# Mutating a minibinder against UPF0301 protein GQN54_12550

The target is UPF0301 protein GQN54_12550, from Flavobacteriales.

Target sequence: MELNPLNYSIKKLNALPLEKGRLLIAEPFMQDPHFKRSIVFICEHNSDGTVGLVINKTVGLQINEVLEDFPPFDAEVFLGGPVQAQRLFFIHKKGDLIPKSILVQGDIYWSGEFSILKELIQKGLITPNDIRFFLGYSGWEPEQIIGELKEESWLISPSSSELLFGETDPDDLWAAVLKEKGDQFAMMANFPEDPSFN

Starting minibinder: MEEIIDEYSGGDEELREYFEFVLKEFKRNGMDVDDPEDRKVLIEIVQYVKYFYENGVKLSEEDIKFIVKRFIKNARKWRRRKKQ

Predicted complex (target, then binder):
């Protein structure tokens, strides 16, 4: 018996509504280079719109290569999205130590007082496994995200600290998470990217 | 365009028929095979169809129409954002 990988419905798979702390998983046919094969962690979702960070696309730079006045710290920088792409954002597990941190879900926070973050890193109170840094963010107007969900552009999934801060290679994360949404995605998740057309 | 179909079908007549149907639907959806940007989209579609075919998936005409329309819709959305 042969499985048809196109025999799926994103609407049926998206049983839960979008909310902060969830992931948007780019559908297999996404063409926008910012979001193709991307996983977006939703930091804010309210009547003013939606803010998220692409968690699986690296810039290829360490934080000390992006910021000159920053304590030595072994952390890669990710490309969070096209909005304010020259500005730094971060998610972390130290909301009890960093003032003005915004709770997203569980022990995961985003933003916070940067001067205090730097001080804590200088003191060794934050390790690279506690934080992720991003250039830019992804933003949707309220009607835009509603439309994209109706167009089945995104699968919605719970997040976890392991997905956000864990050991999975960013380049493998989209395929791994997509396969968990259903066996029908296995072939599309394994489709090799072809860099000769980029 | 015959070169793309010939190259990717590799002498497989059934696969060639799939690609000819892809091209037909591509043009029906207003795409221009002589435009370099549209041609990039066509090549991606052909690669996806070839991948499914080589892995034993029997794509119906409805399946192929779905793939073609989805790639075109997504490519047009990206082009609008790129020009802003």
């Amino acid at each position: 018996m042969e499985l048809n990988p196109l025999n799926y419905s994103i609407k049926k798979l998206n049983a839960l509504p979008l909310e902060k702390g969830r992931l948007l998983i780019a559908e297999p046919f996404m063409q926008d280079p910012h979001f193709k094969r991307s996983i977006v962690f939703i930091c804010e979702h309210n009547s003013d719109g939606t803010v998220g960070l692409v968690i699986n696309k690296t810039v290829g730079l360490q934080i000390n290569e992006v910021l000159e006045d920053f304590p030595p710290f072994d952390a890669e920088v990710f490309l969070g999205g096209p909005v304010q792409a020259q500005r730094l954002f971060f998610i972390h597990k130290k909301g009890d130590l960093i003032p003005k941190s915004i709770l997203v879900q569980g022990d995961i926070y985003w933003s916070g007082e940067f001067s205090i973050l730097k001080e804590l890193i200088q003191k060794g109170l934050i390790t690279p496994n506690d934080i992720r840094f991003f250039l830019g963010y992804s933003g949707w107007e309220p009607e835009q995200i509603i439309g994209e969900l109706k167009e089945e552009s995104w699968l919605i999934s719970p997040s976890s600290s392991e997905l956000l801060f864990g050991e999975t290679d960013p380049d493998d994360l989209w395929a791994a998470v997509l396969k968990e949404k259903g066996d029908q995605f296995a072939m599309m998740a394994n489709f090799p990217e072809d860099p000769s057309f980029n | 365009m015959e070169e793309i179909i010939d190259e990717y079908s590799g002498g497989d007549e059934e696969l060639r028929e799939y690609f000819e149907f892809v091209l037909k639907e591509f043009k029906r959806n207003g795409m221009d095979v002589d435009d370099p940007e549209d041609r990039k989209v066509l090549i991606e579609i052909v690669q996806y169809v070839k991948y499914f075919y080589e892995n034993g998936v029997k794509l119906s005409e409805e399946d192929i129409k779905f793939i073609v329309k989805r790639f075109i819709k997504n490519a047009r959305k990206w082009r609008r954002r790129k020009k802003q």

Every structure here is predicted, and every binding outcome is computed from those structures rather than measured.

## 1. Alanine 75 to valine

In terms of predicted binding, alanine 75 to valine improves on the starting design. On binder helix 4, Ala75 only grazes the target's Gln31, whereas valine packs against it, so the two extra methyl groups probably fill a small gap. This variant becomes the parent, the design on which further mutations are made.

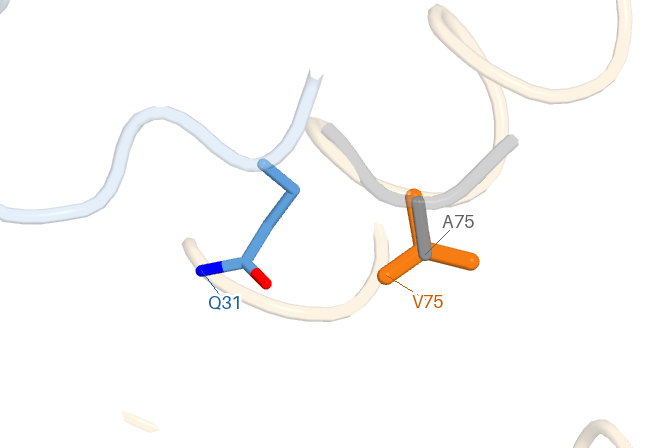
Alanine 75 to valine beside target Gln31, with the old side chain gray, the new one orange and the target blue. Here and below, any dashes link polar atoms that lie close in one sampled model; a bond that most other predictions lack is treated as absent in the text.

## 2. Lysine 77 to valine

Lysine 77 to valine, set against the parent, has the predicted advantage. This helix 4 position gives up a salt bridge to target Glu151 and a hydrogen bond to Ser153, and instead rests against Glu148. Nearby, binder Arg70 trades a backbone hydrogen bond for a salt bridge to target Glu152. Compact packing may be worth more here than a flexible lysine's polar contacts. Val77 is kept.

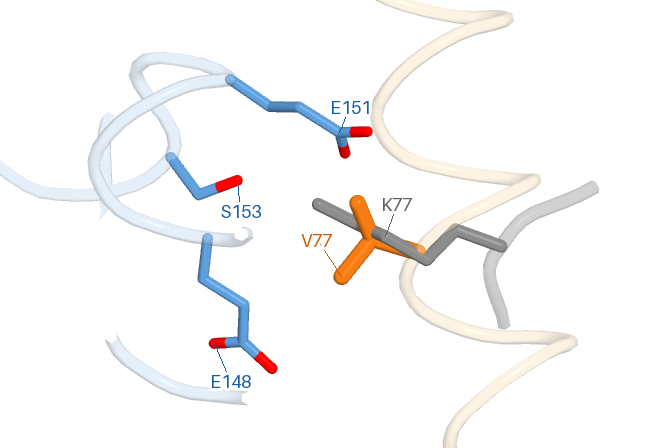
Lysine 77 to valine, with target Glu148, Glu151 and Ser153.

## 3. Aspartate 34 to serine

With aspartate 34 to serine, predicted affinity stays about level. The position lies in a binder loop, where neither side chain makes lasting contact with the target. The parent is unchanged.

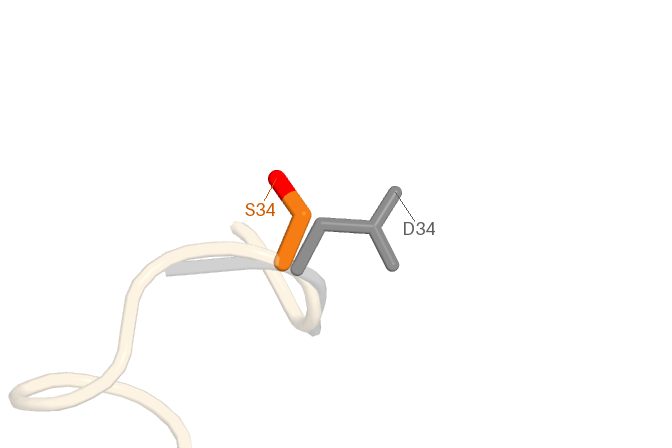
Aspartate 34 to serine, with no target residue near enough to draw.

## 4. Tyrosine 48 to aspartate

For tyrosine 48 to aspartate, the computed verdict is a loss. From helix 3, the tyrosine lies against two target rings, Phe29 and Phe191, while aspartate reaches only Phe191. A short carboxylate that prefers water is probably a poor partner for this aromatic patch, and Tyr48 stays.

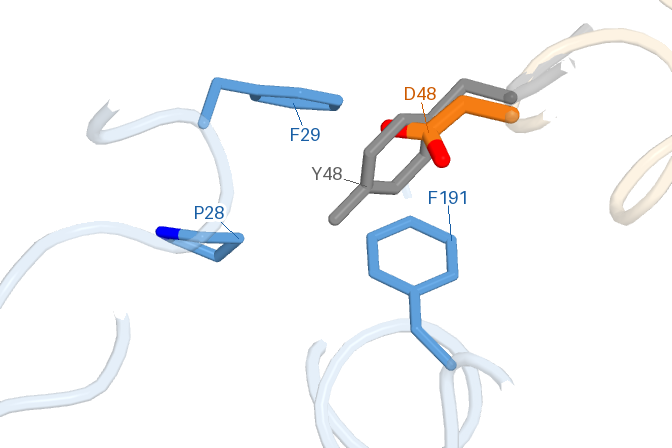
Tyrosine 48 to aspartate, with target Pro28, Phe29 and Phe191.

## 5. Phenylalanine 52 to isoleucine

For phenylalanine 52 to isoleucine, we'd expect weaker binding than the parent's. The ring, also on helix 3, spans a hydrophobic surface formed by target Pro5, Leu6, Met187 and Met188. Isoleucine retains only Met188, which suggests that hydrophobicity is not enough without the ring's reach and shape. The mutation is dropped.

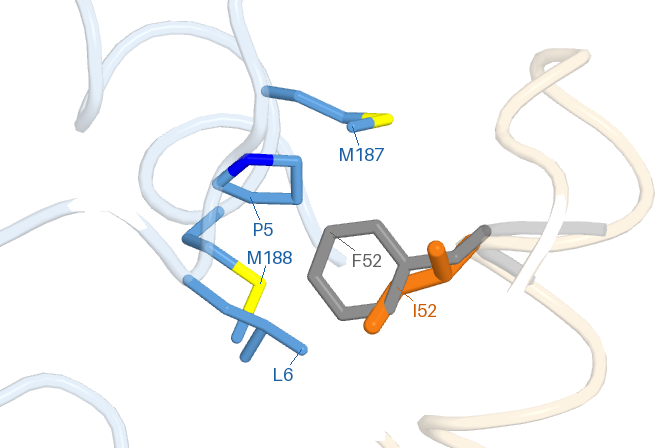
Phenylalanine 52 to isoleucine, with target Pro5, Leu6, Met187 and Met188.

## 6. Phenylalanine 52 to tyrosine

Phenylalanine 52 to tyrosine is a step backward in modelled binding. Tyrosine holds on to the target's two methionines but loses Pro5 and Leu6. The added hydroxyl may be hard to accommodate in these nonpolar surroundings, displacing the ring. The parent stands.

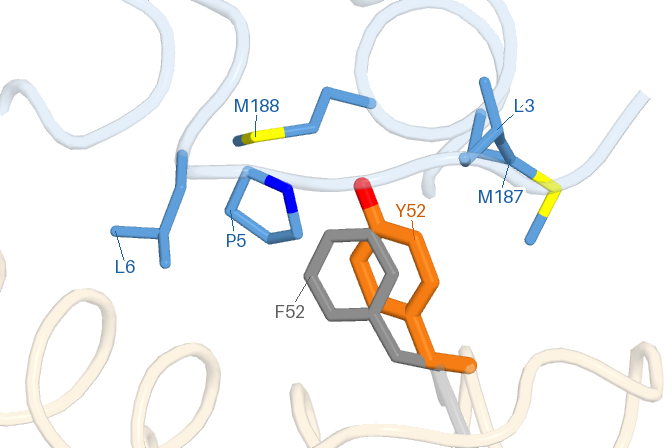
Phenylalanine 52 to tyrosine, with target Leu3, Pro5, Leu6, Met187 and Met188.

## 7. Phenylalanine 52 to tryptophan

Between phenylalanine 52 to tryptophan and the parent, the predicted advantage goes to the parent. Tryptophan touches the same target residues as phenylalanine, but the binder's loop residue Val57 loses contact with target Pro5, perhaps through crowding. Taken with isoleucine and tyrosine, this suggests a site closely fitted to phenylalanine, which stays.

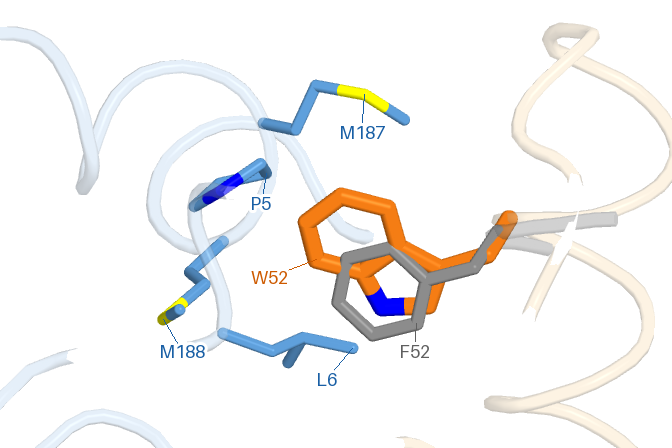
Phenylalanine 52 to tryptophan, with target Pro5, Leu6, Met187 and Met188.

## 8. Arginine 70 to glycine, lysine 73 to leucine, arginine 81 to glutamine

Arginine 70 to glycine, lysine 73 to leucine and arginine 81 to glutamine together bring a large predicted loss. In the parent, all three face acidic target residues from helix 4: Arg70 pairs with Glu27 and Glu152, Lys73 leans on Glu151, and Arg81 pairs with Asp32 and Glu148.

The variant cannot be placed reliably on the target, so there are no new contacts to read. Removing three positive charges opposite an acidic surface is a plausible cause, and glycine may also loosen the helix, but this variant cannot apportion the blame. None of the mutations is kept.

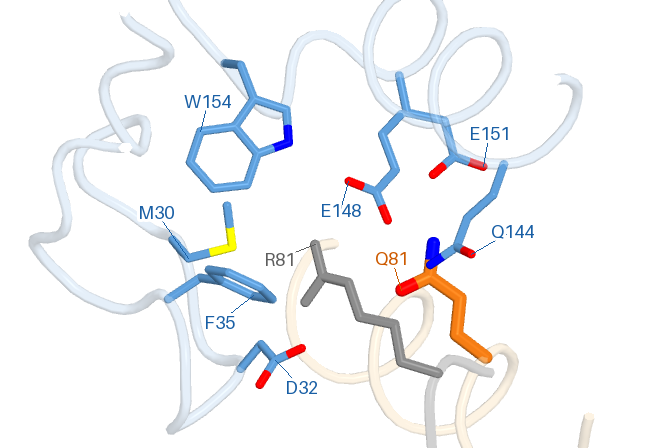
Arginine 81 to glutamine, one of the three mutations, with target residues including Asp32, Phe35, Glu148 and Glu151.

## 9. Arginine 81 to glutamine

With arginine 81 to glutamine alone, predicted affinity goes down. Arginine forms salt bridges with target Asp32 and Glu148 and lies against Phe35, whereas the shorter, neutral glutamine just brushes Glu148. Binder Trp78 also comes away from target Gln31. Charge and reach both seem useful, and Arg81 stays. The loss is smaller than the triple variant's, suggesting that one or both of the other mutations contributed there.

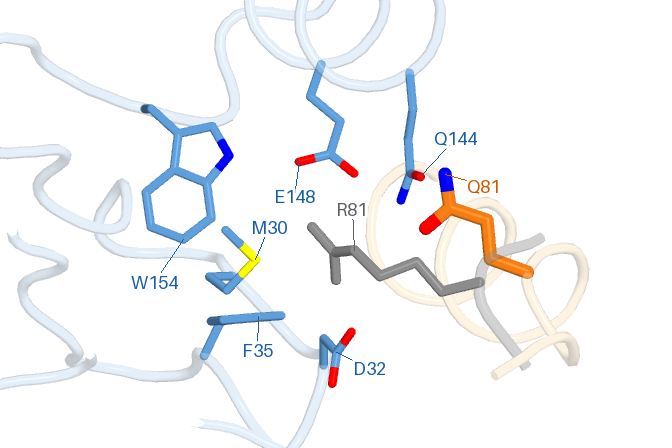
Arginine 81 to glutamine, with target residues including Asp32, Phe35 and Glu148.

## 10. Tyrosine 51 to serine

For tyrosine 51 to serine, the computed verdict is neutral. On helix 3, tyrosine hydrogen-bonds to the backbone of target Met187 and covers Met187, Phe191 and Pro192. Serine keeps only Phe191. New contacts elsewhere may compensate, as binder Gln47 bonds to the backbone of target Pro195 and binder Phe52 reaches Phe191. The parent is retained.

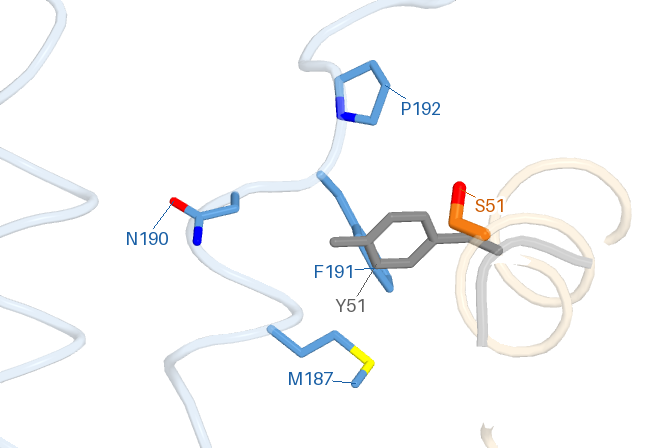
Tyrosine 51 to serine, with target Met187, Asn190, Phe191 and Pro192.

## 11. Valine 77 to isoleucine

For valine 77 to isoleucine, we'd expect binding on par with the parent's. Isoleucine keeps the contact with target Glu148 and extends to Glu151, without evident benefit. Either branched side chain seems adequate here, and valine remains.

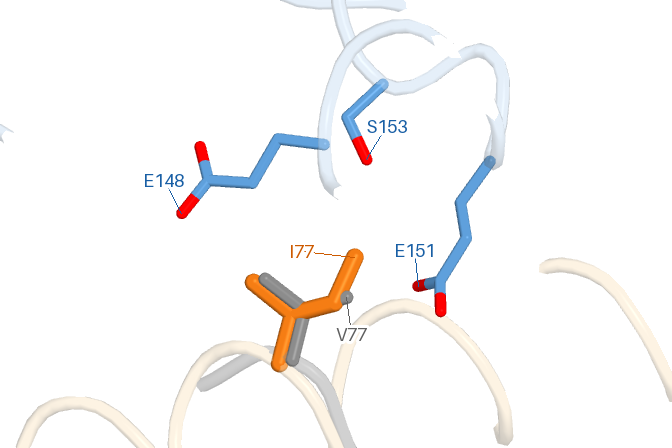
Valine 77 to isoleucine, with target Glu148, Glu151 and Ser153.

## 12. Asparagine 74 to glutamine

In predicted binding, asparagine 74 to glutamine is an improvement over the parent. From helix 4, both amides hydrogen-bond to target Glu27 and sit against Phe29 and Met30. Glutamine lets go of target Gln31 but adds hydrogen bonds to Ser153 and the backbone of Glu151. One more methylene apparently lets the amide link two stretches of the target chain. Gln74 is carried forward.

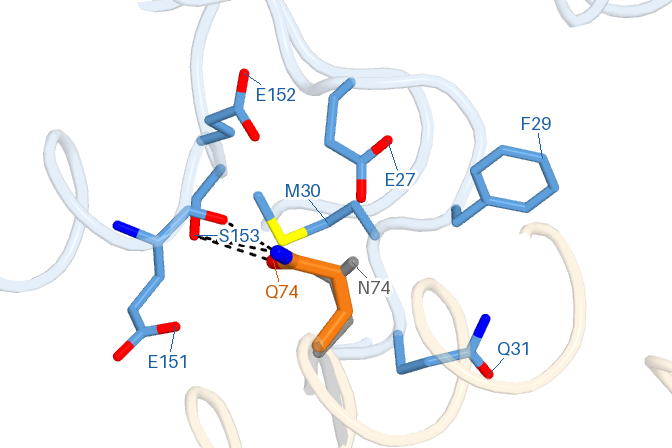
Asparagine 74 to glutamine, with target residues including Glu27, Phe29, Met30, Glu151 and Ser153.

## 13. Phenylalanine 66 to glutamate

Comparing phenylalanine 66 to glutamate with the parent, the prediction favors the variant. The helix 4 ring rests on target Leu6 and Tyr8, while glutamate scarcely reaches Leu6, so its own contacts don't explain the gain.

The answer may lie with binder Arg70. It gives up its salt bridges to target Glu27 and Glu152 and now hydrogen-bonds to Tyr8 and the backbone of Leu6, possibly using room the ring has vacated. Glu66 joins the parent.

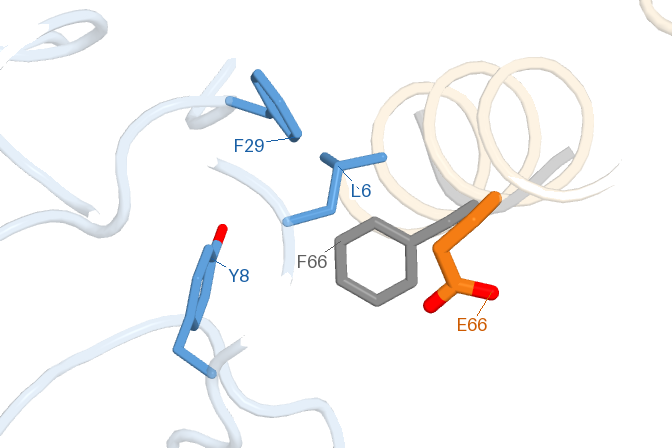
Phenylalanine 66 to glutamate, with target Leu6, Tyr8 and Phe29.

## 14. Tyrosine 51 to phenylalanine, aspartate 63 to phenylalanine, phenylalanine 71 to threonine

With tyrosine 51 to phenylalanine, aspartate 63 to phenylalanine and phenylalanine 71 to threonine combined, predicted affinity goes up. Lacking the hydroxyl, Phe51 loses the hydrogen bond to target Met187, but it keeps its packing and adds Asn190. On helix 4, Phe63 exchanges a hydrogen bond to target Asn4 for broader packing across Asn4, Pro5 and Leu6.

Further along that helix, Thr71 meets target Gln31, whereas the old ring lay on Phe29. Binder Tyr48 also replaces Glu44 as Gln31's hydrogen-bond partner. Better coverage of the target's nonpolar surface could explain the gain, though no single mutation can be credited. All three are kept.

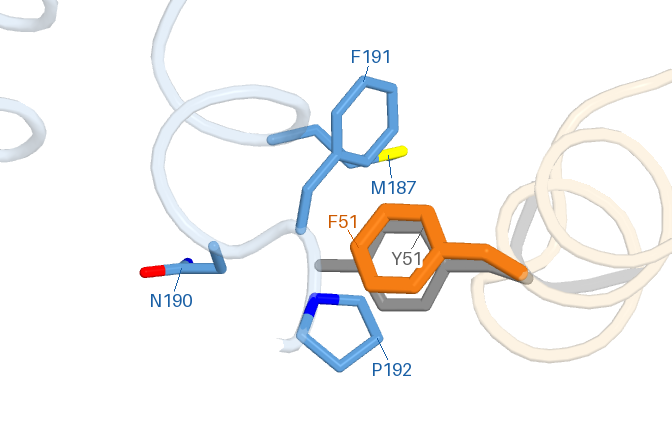
Tyrosine 51 to phenylalanine, one of the three mutations, with target Met187, Asn190, Phe191 and Pro192.

## 15. Glutamate 44 to alanine

Glutamate 44 to alanine comes out neutral in the prediction. This helix 3 position loses its salt bridge with target Lys36 and touches Phe197 instead. Either the bridge contributes little or the new contact offsets its loss. The parent keeps glutamate.

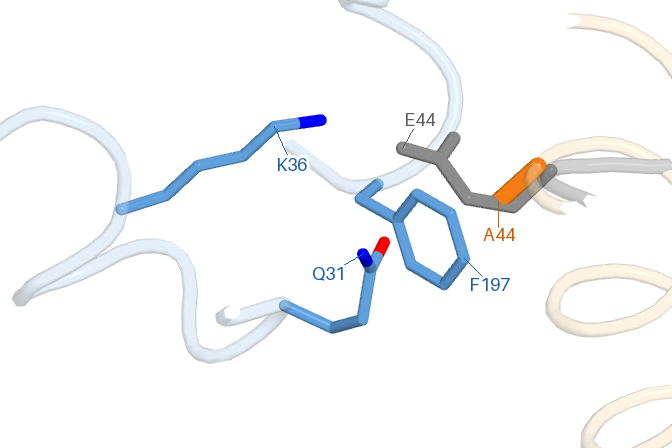
Glutamate 44 to alanine, with target Gln31, Lys36 and Phe197.

## 16. Arginine 70 to glutamate

For arginine 70 to glutamate, we'd expect far weaker binding than the parent's. Arginine hydrogen-bonds to target Tyr8 and the Leu6 backbone and lies against Phe29, while the variant has no dependable bound arrangement to inspect. Glutamate cannot replace arginine as a hydrogen-bond donor, and is probably repelled by the target's nearby acids, such as Glu152. Arg70 stays.

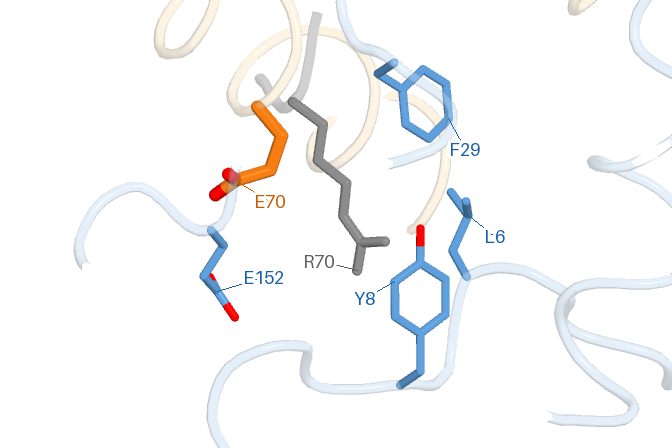
Arginine 70 to glutamate, overlaid on the parent's pose, with target Leu6, Tyr8, Phe29 and Glu152.

## 17. Glutamine 47 to serine

In modelled binding, glutamine 47 to serine is neither a gain nor a loss. From helix 3, glutamine only skims target Asp194 and Phe197, and serine makes no persistent contact, so there is probably little to lose. The parent stands.

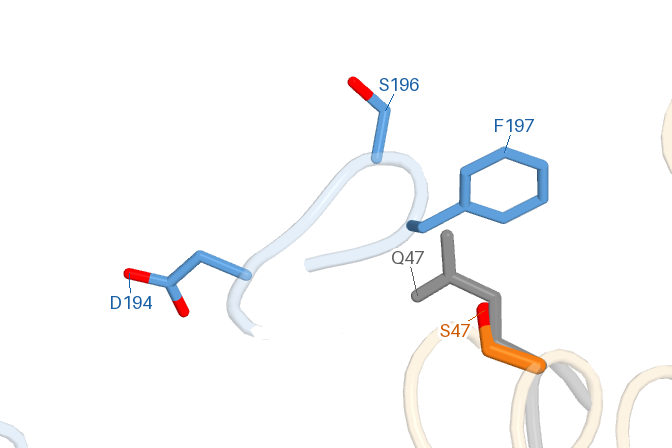
Glutamine 47 to serine, with target Asp194, Ser196 and Phe197.

## 18. Isoleucine 43 to lysine

Isoleucine 43 to lysine against the parent is a predicted tie. This helix 3 residue touches target Phe197 in the starting design, but in the current background neither isoleucine nor lysine engages the target consistently, which probably explains the tolerance. The mutation is not kept.

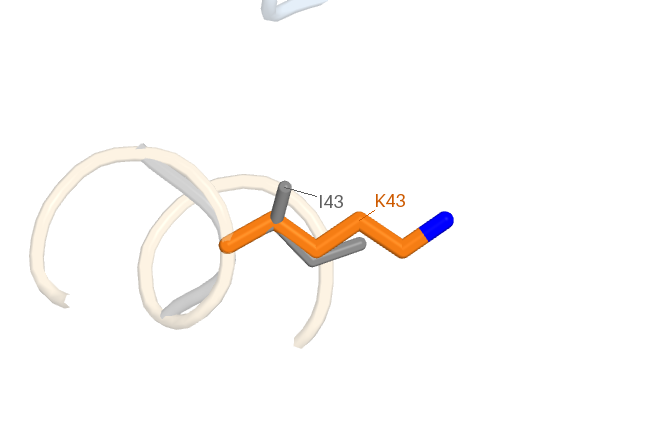
Isoleucine 43 to lysine, with no target residue near enough to draw.

## The final design and what the target wants

The best design is variant 14, which carries Phe51, Phe63, Glu66, Thr71, Gln74, Val75 and Val77. It is predicted to bind far better than the starting design, and its interface is modelled with confidence.

Final sequence: MEEIIDEYSGGDEELREYFEFVLKEFKRNGMDVDDPEDRKVLIEIVQYVKFFYENGVKLSEEFIKEIVKRTIKQVRVWRRRKKQ

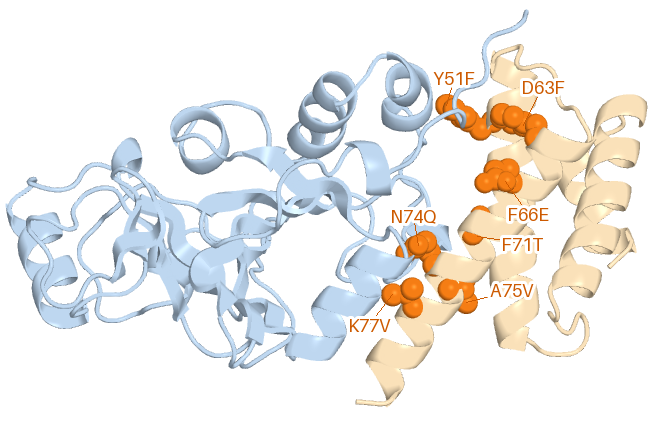
The final complex, with the target pale blue, the binder pale orange and the side chains that differ from the start as orange spheres.

The predictions favor a binder that brings aromatic rings to the target's hydrophobic surface and arginines to the neighborhood of its acids. On helix 3, that means tyrosine at 48 against target Phe29 and Phe191, and phenylalanine at 52 against Pro5, Met187 and Met188. Binder Phe51, Phe63 and Thr71 are supported only as a set.

On helix 4, they favor arginine at 70 to hydrogen-bond with target Leu6 and Tyr8, arginine at 81 to bridge Asp32 and Glu148, and glutamine at 74 to link Glu27 with Ser153. Compact branched side chains suit binder positions 75 and 77. Glutamate is preferred to phenylalanine at 66, perhaps through its effect on Arg70.

The changes to avoid, on these predictions, are reversing the charge at 70 above all, then glutamine at 81, aspartate at 48, and a smaller, larger or more polar replacement for Phe52. The substitutions tried at binder positions 34, 43, 44 and 47 make little difference to predicted binding.